The surface of the target that this nanobody covers is built mostly from helices, with one short stretch of loop. It mixes acidic side chains, nonpolar patches and a few polar groups, so a binder has to satisfy charge and greasy contact side by side. The target is hemerythrin from *Desulfovibrio*, a member of a family of iron proteins known for binding oxygen.

Target, hemerythrin: MPMLEWNESLSINFTEIDDQHKELITMINVLYDMMISNNNSDQDVLNIISDLHTYILEHFGAEVRIMKKYDYPETPAHINEHKEFIAKVNEVENLCNNGAANTSMEILNYLSTWLVQHINDTDKRLGMFIHSQSAN
Starting nanobody: EVQLVESGGGLVQAGGSLRLSCAASGFTVSNQIMYWYRQAPGKEREWVAAIYSGDYTYYADSVKGRFTISRDNSKNTVYLQMNSLKPEDTAVYYCNVLRKLSVLGARRYWGQGTQVTVSS

Backbone model:
Amino acid sequence: MPMLEWNESLSINFTEIDDQHKELITMINVLYDMMISNNNSDQDVLNIISDLHTYILEHFGAEVRIMKKYDYPETPAHINEHKEFIAKVNEVENLCNNGAANTSMEILNYLSTWLVQHINDTDKRLGMFIHSQSAN
Amino acid sequence: EVQLVESGGGLVQAGGSLRLSCAASGFTVSNQIMYWYRQAPGKEREWVAAIYSGDYTYYADSVKGRFTISRDNSKNTVYLQMNSLKPEDTAVYYCNVLRKLSVLGARRYWGQGTQVTVSS
């Protein structure tokens, strides 16, 4: 049973970003499966967190590009949420490097909760703004 | 210099199989997120499969159960085994890698692609 499931309530009605959110959910579920399997090392966990960090940089970059394209008024506040999350992911990587693997489930719960809240609130507002700009 | 070279494409009958290869240079495939995408004539490029660190794999619904992504670290190569091919699998297939450039950015690097044509 996955930790997070995609459902249409998570959609912001923007295909590029919805697809990226699906991949982020997949990465969190991979990390969850790794942690509950007891067949992983601290390095295995760190490698997946590094994969997540790498993808988040691309994903947040795509959101910034879209916000600039549509001249989105909430861009500064949205970017501040991104910066706070990146800082937390960096902190998580440092903890894993220092052998704090037993805190990994609490960290995973934080990352998954943050992601769902960001999608359902901050990204949804972006999606609604984009649709309000449709001239057709 | 990051380079990806796809090979193994060709013409195959429906129900047949092909194995695509993606030879990488300028980085090692073992610690990277590697992908296969495809682009059919007149359509947007679409994701097909991903392999993450630890060899965890994920597939598009349209290919799940028929395609398998894998890698051979000794050859620095990623593969896509395609079984039970259908005419709708006809496309140019691309591998790509997503790499972190700095604490603030990541970039995708694409190969030039290999043509797969499935005839009925």
């Amino acid at each position: 049973m996955p930790m997070l499931e995609w459902n249409e309530s998570l959609s912001i009605n923007f295909t590029e970003i919805d697809d990226q959110h699906k991949e982020l959910i997949t990465m969190i579920n991979v990390l969850y499966d790794m942690m509950i399997s007891n067949n992983n090392s601290d390095q295995d966990v760190l490698n997946i967190i590094s994969d997540l960090h790498t993808y988040i940089l691309e994903h947040f970059g795509a959101e910034v590009r879209i916000m600039k394209k549509y001249d989105y008024p909430e861009t500064p506040a949205h970017i501040n949420e991104h910066k706070e999350f990146i800082a937390k992911v960096n902190e998580v990587e440092n903890l894993c490097n220092n052998g704090a693997a037993n805190t990994s489930m609490e960290i995973l719960n934080y990352l998954s909760t943050w992601l769902v809240q960001h999608i359902n609130d901050t990204d949804k507002r972006l999606g609604m703004f984009i649709h309000s700009q449709s001239a057709n | 210099e990051v380079q990806l070279v796809e090979s193994g494409g060709g013409l195959v009958q429906a129900g047949g199989s092909l194995r695509l290869s993606c030879a990488a240079s300028g980085f090692t495939v073992s610690n990277q997120i590697m992908y296969w995408y495809r682009q059919a004539p007149g359509k947007e490029r679409e994701w097909v499969a991903a392999i993450y660190s630890g060899d965890y794999t994920y597939y598009a619904d349209s290919v799940k159960g028929r395609f398998t992504i894998s890698r051979d670290n000794s050859k620095n190569t990623v593969y896509l085994q395609m079984n039970s091919l259908k005419p709708e699998d006809t496309a140019v297939y691309y591998c790509n890698v997503l790499r972190k450039l700095s604490v603030l950015g990541a970039r995708r690097y694409w190969g030039q692609g290999t043509q797969v044509t499935v005839s009925s």

Residues are numbered sequentially along each chain. Structures and outcomes alike are computed: every gain or loss in binding described here is a prediction, and none has been measured.

In the starting model, the binder's first loop (CDR1) places Ile33 on target Asp51 and Tyr35 on target Glu23. The second (CDR2) sets Tyr52, Ser53, Tyr56 and Tyr58 along the helices, and the third (CDR3) brings Leu98, Lys100 and Arg108 to the stretch from His53 to Glu58. Each round alters the running best, which at first is this starting design.

What happens when the CDR1 residue Gln32, which has no steady contact with the target, is changed by Q32N? The modelled interface improves, and Q32N is carried forward. Asn32 makes no steady target contact either. The visible gains are in CDR3, where Lys100 now packs on target His53 and the backbone of Val103 hydrogen-bonds to the same histidine. How a substitution at position 32 would bring this about, the contacts do not say.

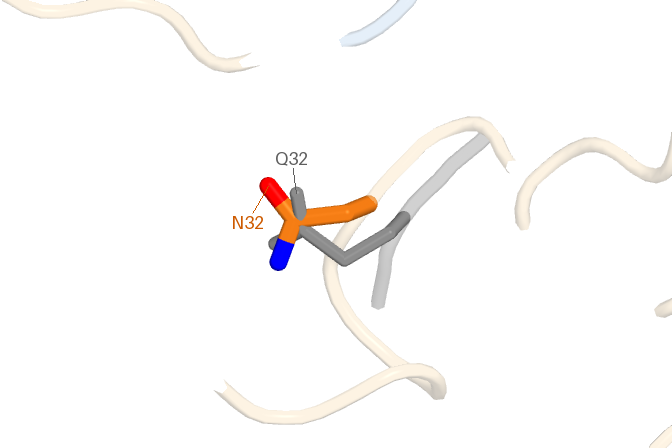
Close-up of Q32N, with the old side chain in gray and the new one in orange; no target residue, which would be blue, is close enough to be drawn. Dashes in these pictures mark polar contacts in a single prediction; a bond that most other predictions lack is treated as absent in the text.

Tyr35, also in CDR1, hydrogen-bonds to target Glu23 and packs against it. Would Y35K, which puts a positive charge beside that acid, serve better? The calculation strongly disfavors it, and the running best stays as it was. Lys35 does form a salt bridge with Glu23, but binder Tyr52 loses its packing on that same residue. A long, charged side chain may simply suit this position poorly, even with an acid in reach.

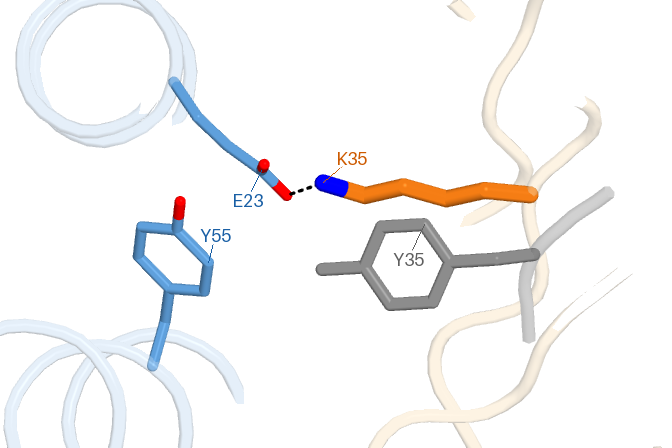
Close-up of Y35K, with target residues Glu23 and Tyr55 drawn.

Next come two substitutions together, I33H/Y56E. Ile33 in CDR1 packs on target Asp51, while Tyr56 in CDR2 lies on target Val30 and Met34. Can histidine and glutamate take over? The modelled interface deteriorates badly, and neither substitution is kept. The prediction no longer settles on a trustworthy arrangement of the two proteins, so there are no new contacts to interpret. A charged glutamate is likely a poor match for nonpolar Val30 and Met34, but the pair was tested together and the blame cannot be divided.

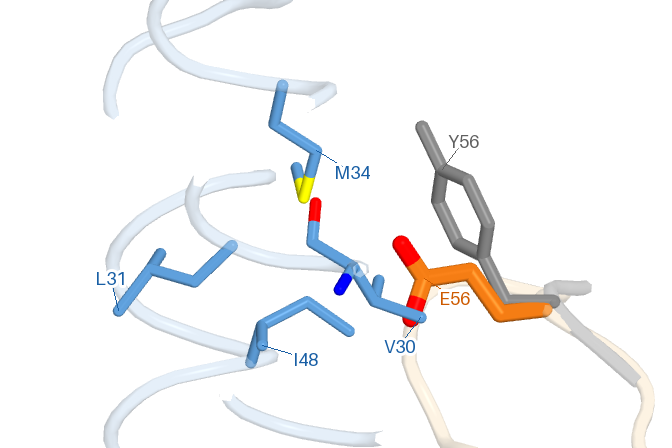
Close-up of Y56E, laid onto the earlier design's pose, with target residues Val30, Leu31, Met34 and Ile48 drawn.

In CDR3, Lys100 hydrogen-bonds to target His53, packs on His53, Thr54 and Leu57, and forms a salt bridge with target Glu93. Leu104 sits only at the margin, near Leu57 and Ile86. What does K100R/L104E do? The modelled interface improves, and both substitutions join the running best. Arg100 keeps all of the lysine's contacts and adds a hydrogen bond to target Ser50, which fits arginine's greater capacity for hydrogen bonding. Glu104 remains marginal, close only to Leu57. Since the two changes arrive together, the gain cannot be assigned to either alone.

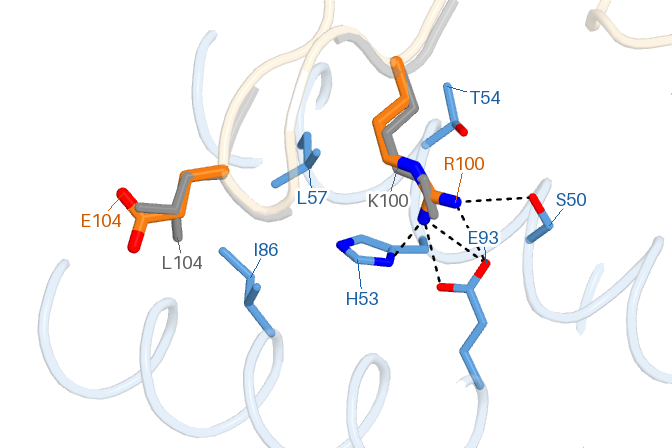
Close-up of K100R and L104E, with target residues Ser50, His53, Thr54, Leu57, Ile86 and Glu93 drawn.

Does a larger ring in CDR1 make up for a lost charge in CDR3? I33F/R108P poses that question, replacing Ile33, which packs on target Asp51, and Arg108, which forms a salt bridge with target Glu58. The answer is a large loss, and the running best is unchanged. Phe33 spreads over target Met27, Asp51, Thr54 and Tyr55, more than isoleucine reaches. Pro108 still packs on Glu58 but cannot pair with its charge, which may be part of the cost. Arg100 also shifts, gaining hydrogen bonds to Thr54 and to the backbone of Ser50 while losing its packing on Thr54. The two substitutions are not separated here.

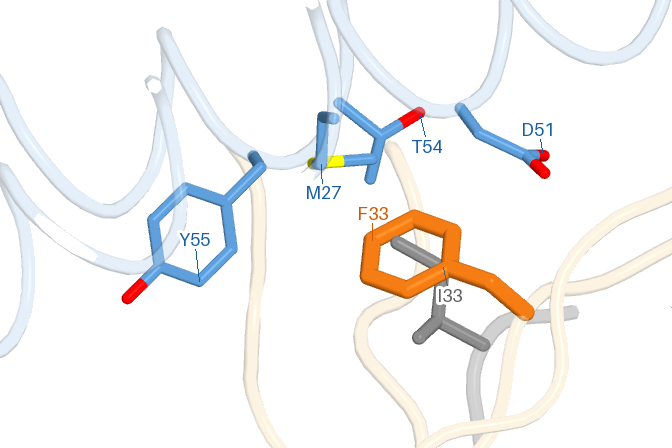
Close-up of I33F, with target residues Met27, Asp51, Thr54 and Tyr55 drawn.

How much rests on Arg100 itself? R100T swaps it for a short, neutral side chain. This is strongly disfavored by the calculation, and Arg100 stays. Thr100 keeps just one contact, a hydrogen bond to target Thr54. Gone are the hydrogen bonds to Ser50 and His53, the packing on His53, Thr54 and Leu57, and the salt bridge with Glu93. Threonine is probably too small, and it has no charge to offer.

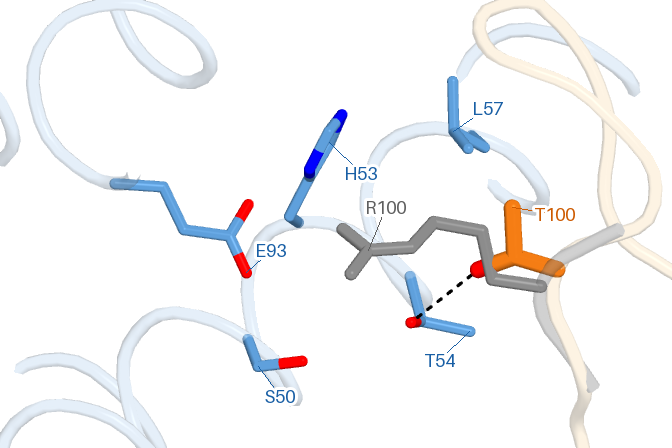
Close-up of R100T, with target residues Ser50, His53, Thr54, Leu57 and Glu93 drawn.

Ser53 in CDR2 hydrogen-bonds to target Asp51 through both its side chain and its backbone. Arg107 in CDR3 has no steady contact. Does S53T/R107E change the picture? Hardly: the modelled interface stays level, and the running best is retained. Thr53 preserves both links to Asp51, packs on it as well, and adds a hydrogen bond to the backbone of target Asn47. Glu107 touches nothing steadily, just like the arginine before it. Threonine keeps serine's hydroxyl, which may be why it is tolerated.

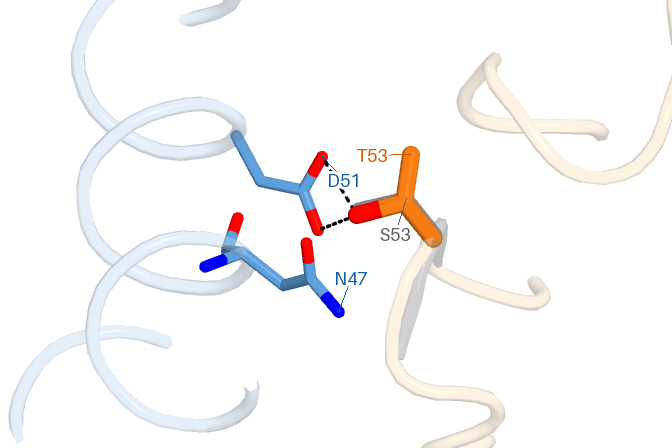
Close-up of S53T, with target residues Asn47 and Asp51 drawn.

Leu98 in CDR3 packs on target Thr54, Tyr55 and Glu58. Could the more polar ring of histidine, introduced by L98H, fill the same place? The modelled interface deteriorates sharply, and Leu98 is kept. No dependable pose emerges, so His98 has no contacts worth reading. The likeliest reason is that this spot wants a nonpolar side chain.

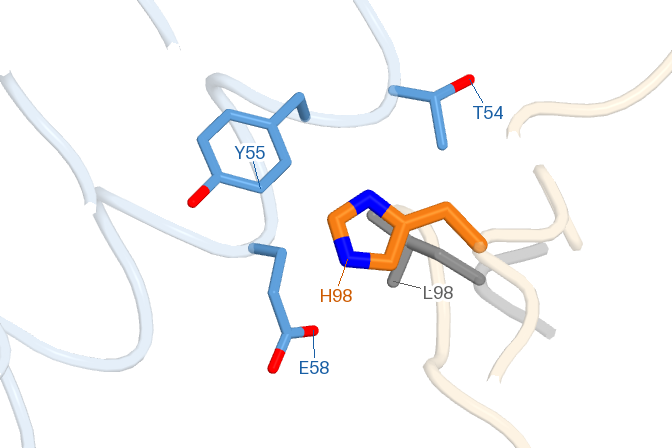
Close-up of L98H, with target residues Thr54, Tyr55 and Glu58 drawn.

What of Y58R/G105E? Tyr58 in CDR2 packs on target Thr26, and Gly105 in CDR3 merely comes near target Leu57. The calculation sees no real difference, so the running best stands. Arg58 still packs on Thr26 and gains a salt bridge with target Glu23, while binder Tyr35 loses both its hydrogen bond to Glu23 and its packing there. One contact with that acid seems to be traded for another. Arg100 gains a hydrogen bond to the backbone of Ser50, and Glu105 stays marginal.

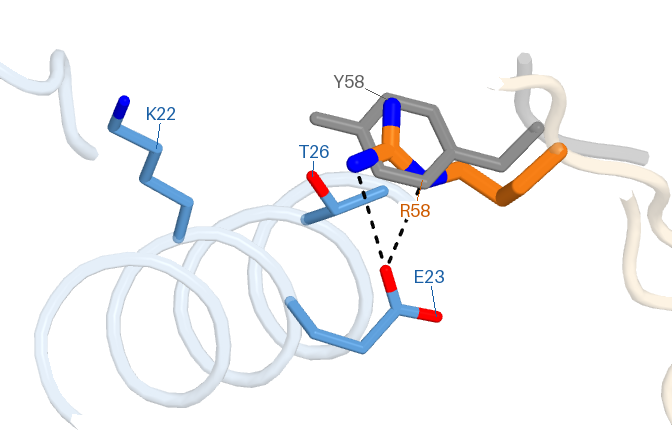
Close-up of Y58R, with target residues Lys22, Glu23 and Thr26 drawn.

Tyr52 in CDR2 hydrogen-bonds to target Glu23 and packs on Glu23 and Met27. Val103 in CDR3 offers a backbone hydrogen bond to target His53. How does Y52F/V103P fare? It is heavily disfavored, and both original residues remain. Phe52, without the hydroxyl, packs only on Met27. Pro103 keeps the link to His53 and adds packing on target Asn90. The contacts lost at Glu23 do not obviously account for so large a drop, and the pairing hides which substitution matters more.

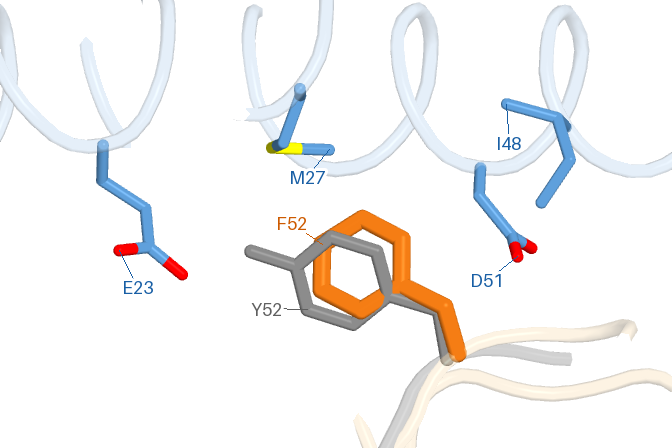
Close-up of Y52F, with target residues Glu23, Met27, Ile48 and Asp51 drawn.

Val103 can also be tested alone. Does V103Y, with its big aromatic ring, find something useful to hold? The modelled interface neither improves nor deteriorates appreciably, and valine is retained. Tyr103 keeps the backbone hydrogen bond to His53 and packs on target Ile86 and Asn90. This extra contact appears to count for little in the prediction.

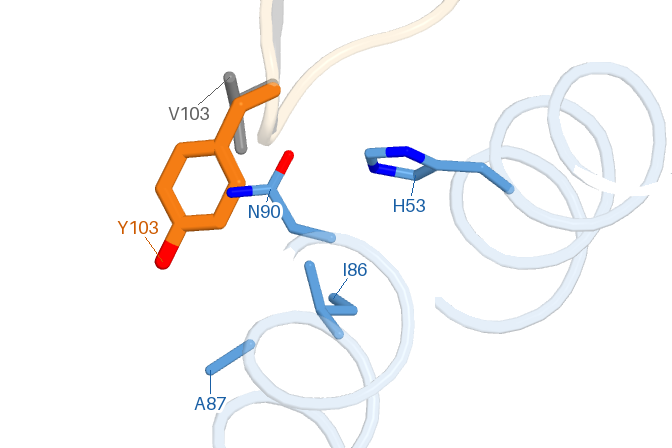
Close-up of V103Y, with target residues His53, Ile86, Ala87 and Asn90 drawn.

Would a polar ring at 103 do more, with a nonpolar neighbor beside it? V103H/E104V leaves the prediction about where it was, and the running best does not change. His103 retains the backbone link to His53 and packs on Asn90. Val104 comes near Leu57 and Ile86 without a firm hold on either. Both positions seem to lie at the rim, where side chains have little influence.

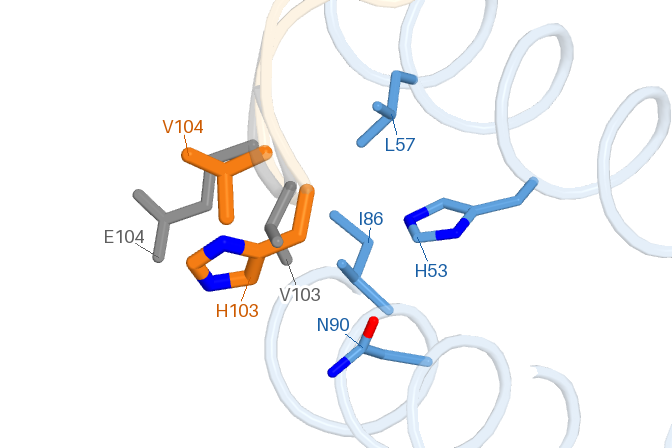
Close-up of V103H and E104V, with target residues His53, Leu57, Ile86 and Asn90 drawn.

S53D/R99F returns to the serine that hydrogen-bonds to target Asp51, and also changes Arg99, a CDR3 residue only just within reach of target Thr54. What follows? A severe deterioration, and the running best holds. The model finds no arrangement it can vouch for. Asp53 would set one negative charge near another, and repulsion from Asp51 is a plausible cause, although R99F may contribute.

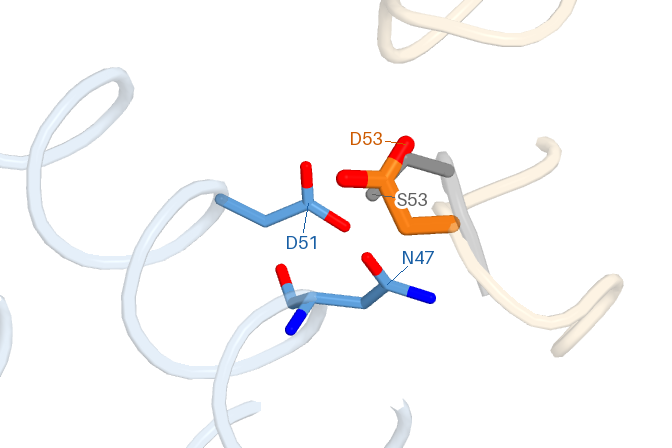
Close-up of S53D, laid onto the earlier design's pose, with target residues Asn47 and Asp51 drawn.

Can histidine stand in for the arginine that forms a salt bridge with target Glu58? R108H tests this by itself. The calculation disfavors it, plainly though not drastically, and Arg108 stays. His108 hydrogen-bonds to Glu58 and packs on it, and Arg100 gains hydrogen bonds to Thr54 and to the backbone of Ser50. These do not make up the difference, perhaps because histidine is a weaker partner for an acid than a fully charged arginine.

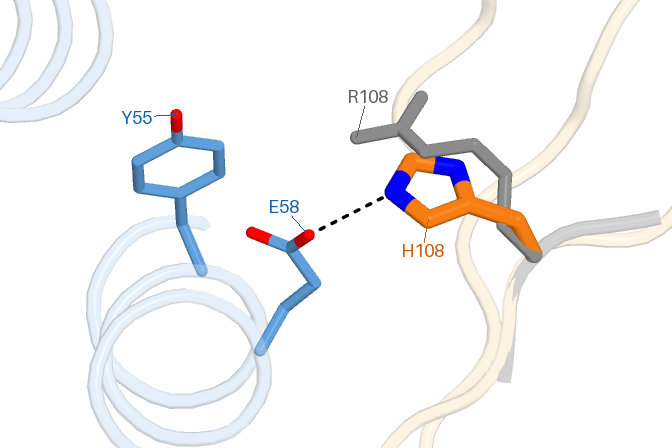
Close-up of R108H, with target residues Tyr55 and Glu58 drawn.

Y58R comes back with a different companion in Y58R/E104Y. Does an aromatic ring at 104 tip the balance? It does not: the modelled interface is essentially unchanged, and neither substitution is adopted. Arg58 again packs on Thr26 and bridges to Glu23, Tyr35 again loses its contacts with Glu23, and Arg100 again reaches the backbone of Ser50. Tyr104 packs on target Lys83 and Ile86, with no visible benefit. As before, the trade around Glu23 looks even.

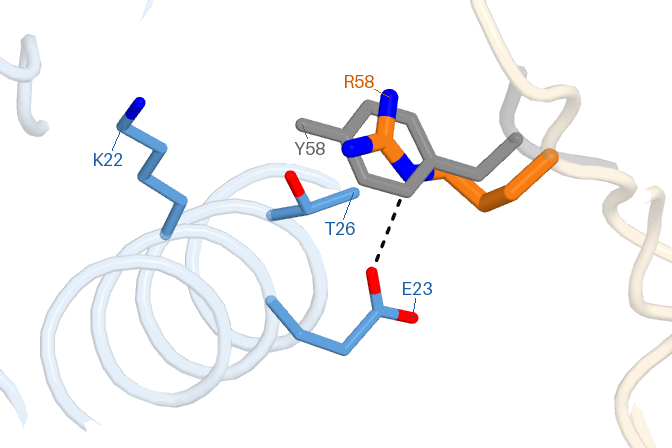
Close-up of Y58R, with target residues Lys22, Glu23 and Thr26 drawn.

Both tyrosines that touch target Glu23 change in Y35F/Y52R. Is their shared contact replaceable? The modelled interface suffers a large deterioration, and the running best keeps both. Phe35 only skirts Glu23 and Tyr55. Arg52 packs on target Met27, Ile48 and Asp51 but shows no salt bridge, and binder Ala106 gains packing on Thr54. Placing a charge against nonpolar Met27 and Ile48 may be costly, yet this round cannot separate position 52 from position 35.

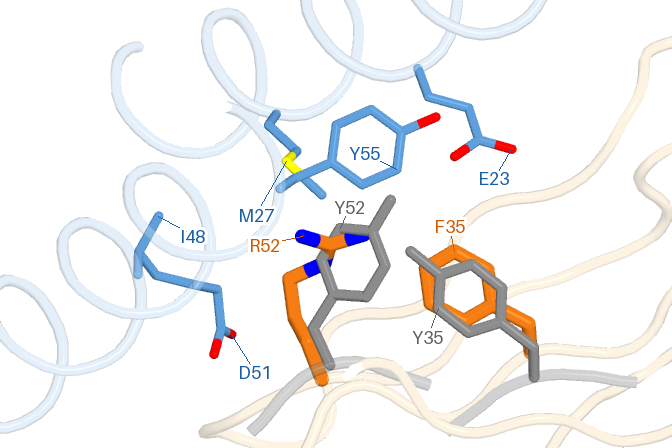
Close-up of Y52R and Y35F, with target residues Glu23, Met27, Ile48, Asp51 and Tyr55 drawn.

What if position 35 becomes small instead, through Y35S, giving up the tyrosine's hydrogen bond and packing on Glu23? The modelled interface improves, and Ser35 enters the running best. The serine itself only grazes target Tyr55. Around it, Ile33 gains packing on Tyr55, the framework residue Tyr37 hydrogen-bonds to Glu23, and framework Trp47 packs on Thr26. There are losses too: Tyr52's hydrogen bond to Glu23, and Arg100's hydrogen bond to His53 and salt bridge with Glu93. A smaller side chain probably leaves room for its neighbors to settle closer.

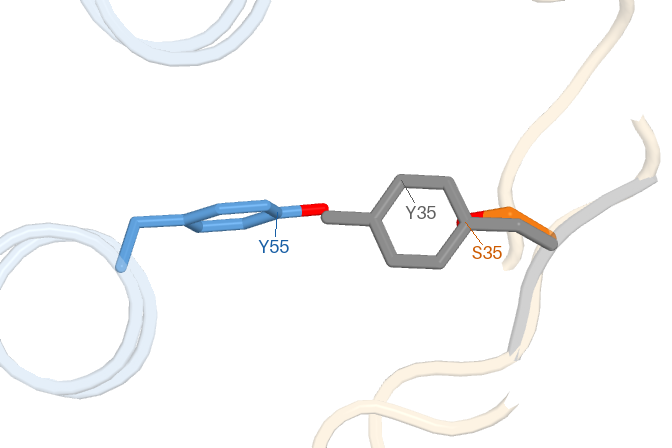
Close-up of Y35S, with the old binder laid onto the new pose and target residue Tyr55 drawn.

The overall best is therefore the design carrying Q32N, Y35S, K100R and L104E. Its modelled interface is predicted with confidence and is far better than that of the start.

Final nanobody: EVQLVESGGGLVQAGGSLRLSCAASGFTVSNNIMSWYRQAPGKEREWVAAIYSGDYTYYADSVKGRFTISRDNSKNTVYLQMNSLKPEDTAVYYCNVLRRLSVEGARRYWGQGTQVTVSS

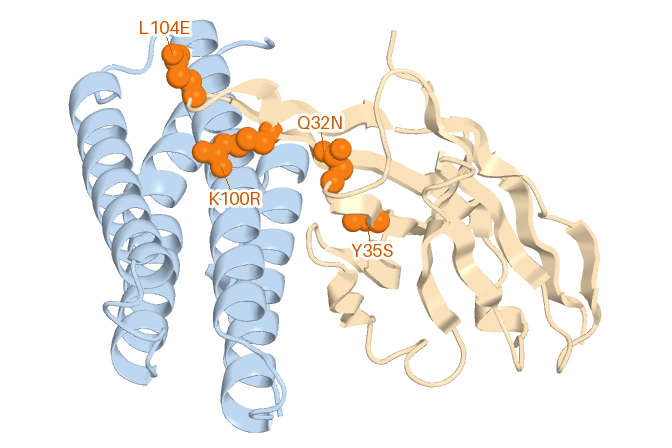
The whole final complex, with the target pale blue, the binder pale orange, and the side chains that differ from the start shown as orange spheres.

What does this target want from a binder? The predictions favor a nonpolar side chain at 98, where leucine packs on Thr54, Tyr55 and Glu58 and histidine fails. They favor arginine at 100, long enough to pack across His53, Thr54 and Leu57, and arginine at 108 to answer the charge of Glu58. At 35 they favor small serine over tyrosine and speak against lysine. At 53 a small hydroxyl side chain suits Asp51, and threonine does about as well as serine, while an added negative charge there is best avoided, with the caution that aspartate was tried only alongside another change. Tyrosines at 52 and 56 look worth keeping over the nonpolar patch of Met27, Val30, Met34 and Ile48, though their replacements were also tested only in pairs, as were those of Ile33. Position 58 accepts tyrosine or arginine, and 103 and 104 tolerate several side chains, with proline at 103 left in doubt. Above all, the predictions reward matching charge to the acids without crowding the center, and a new contact alone does not promise a better design.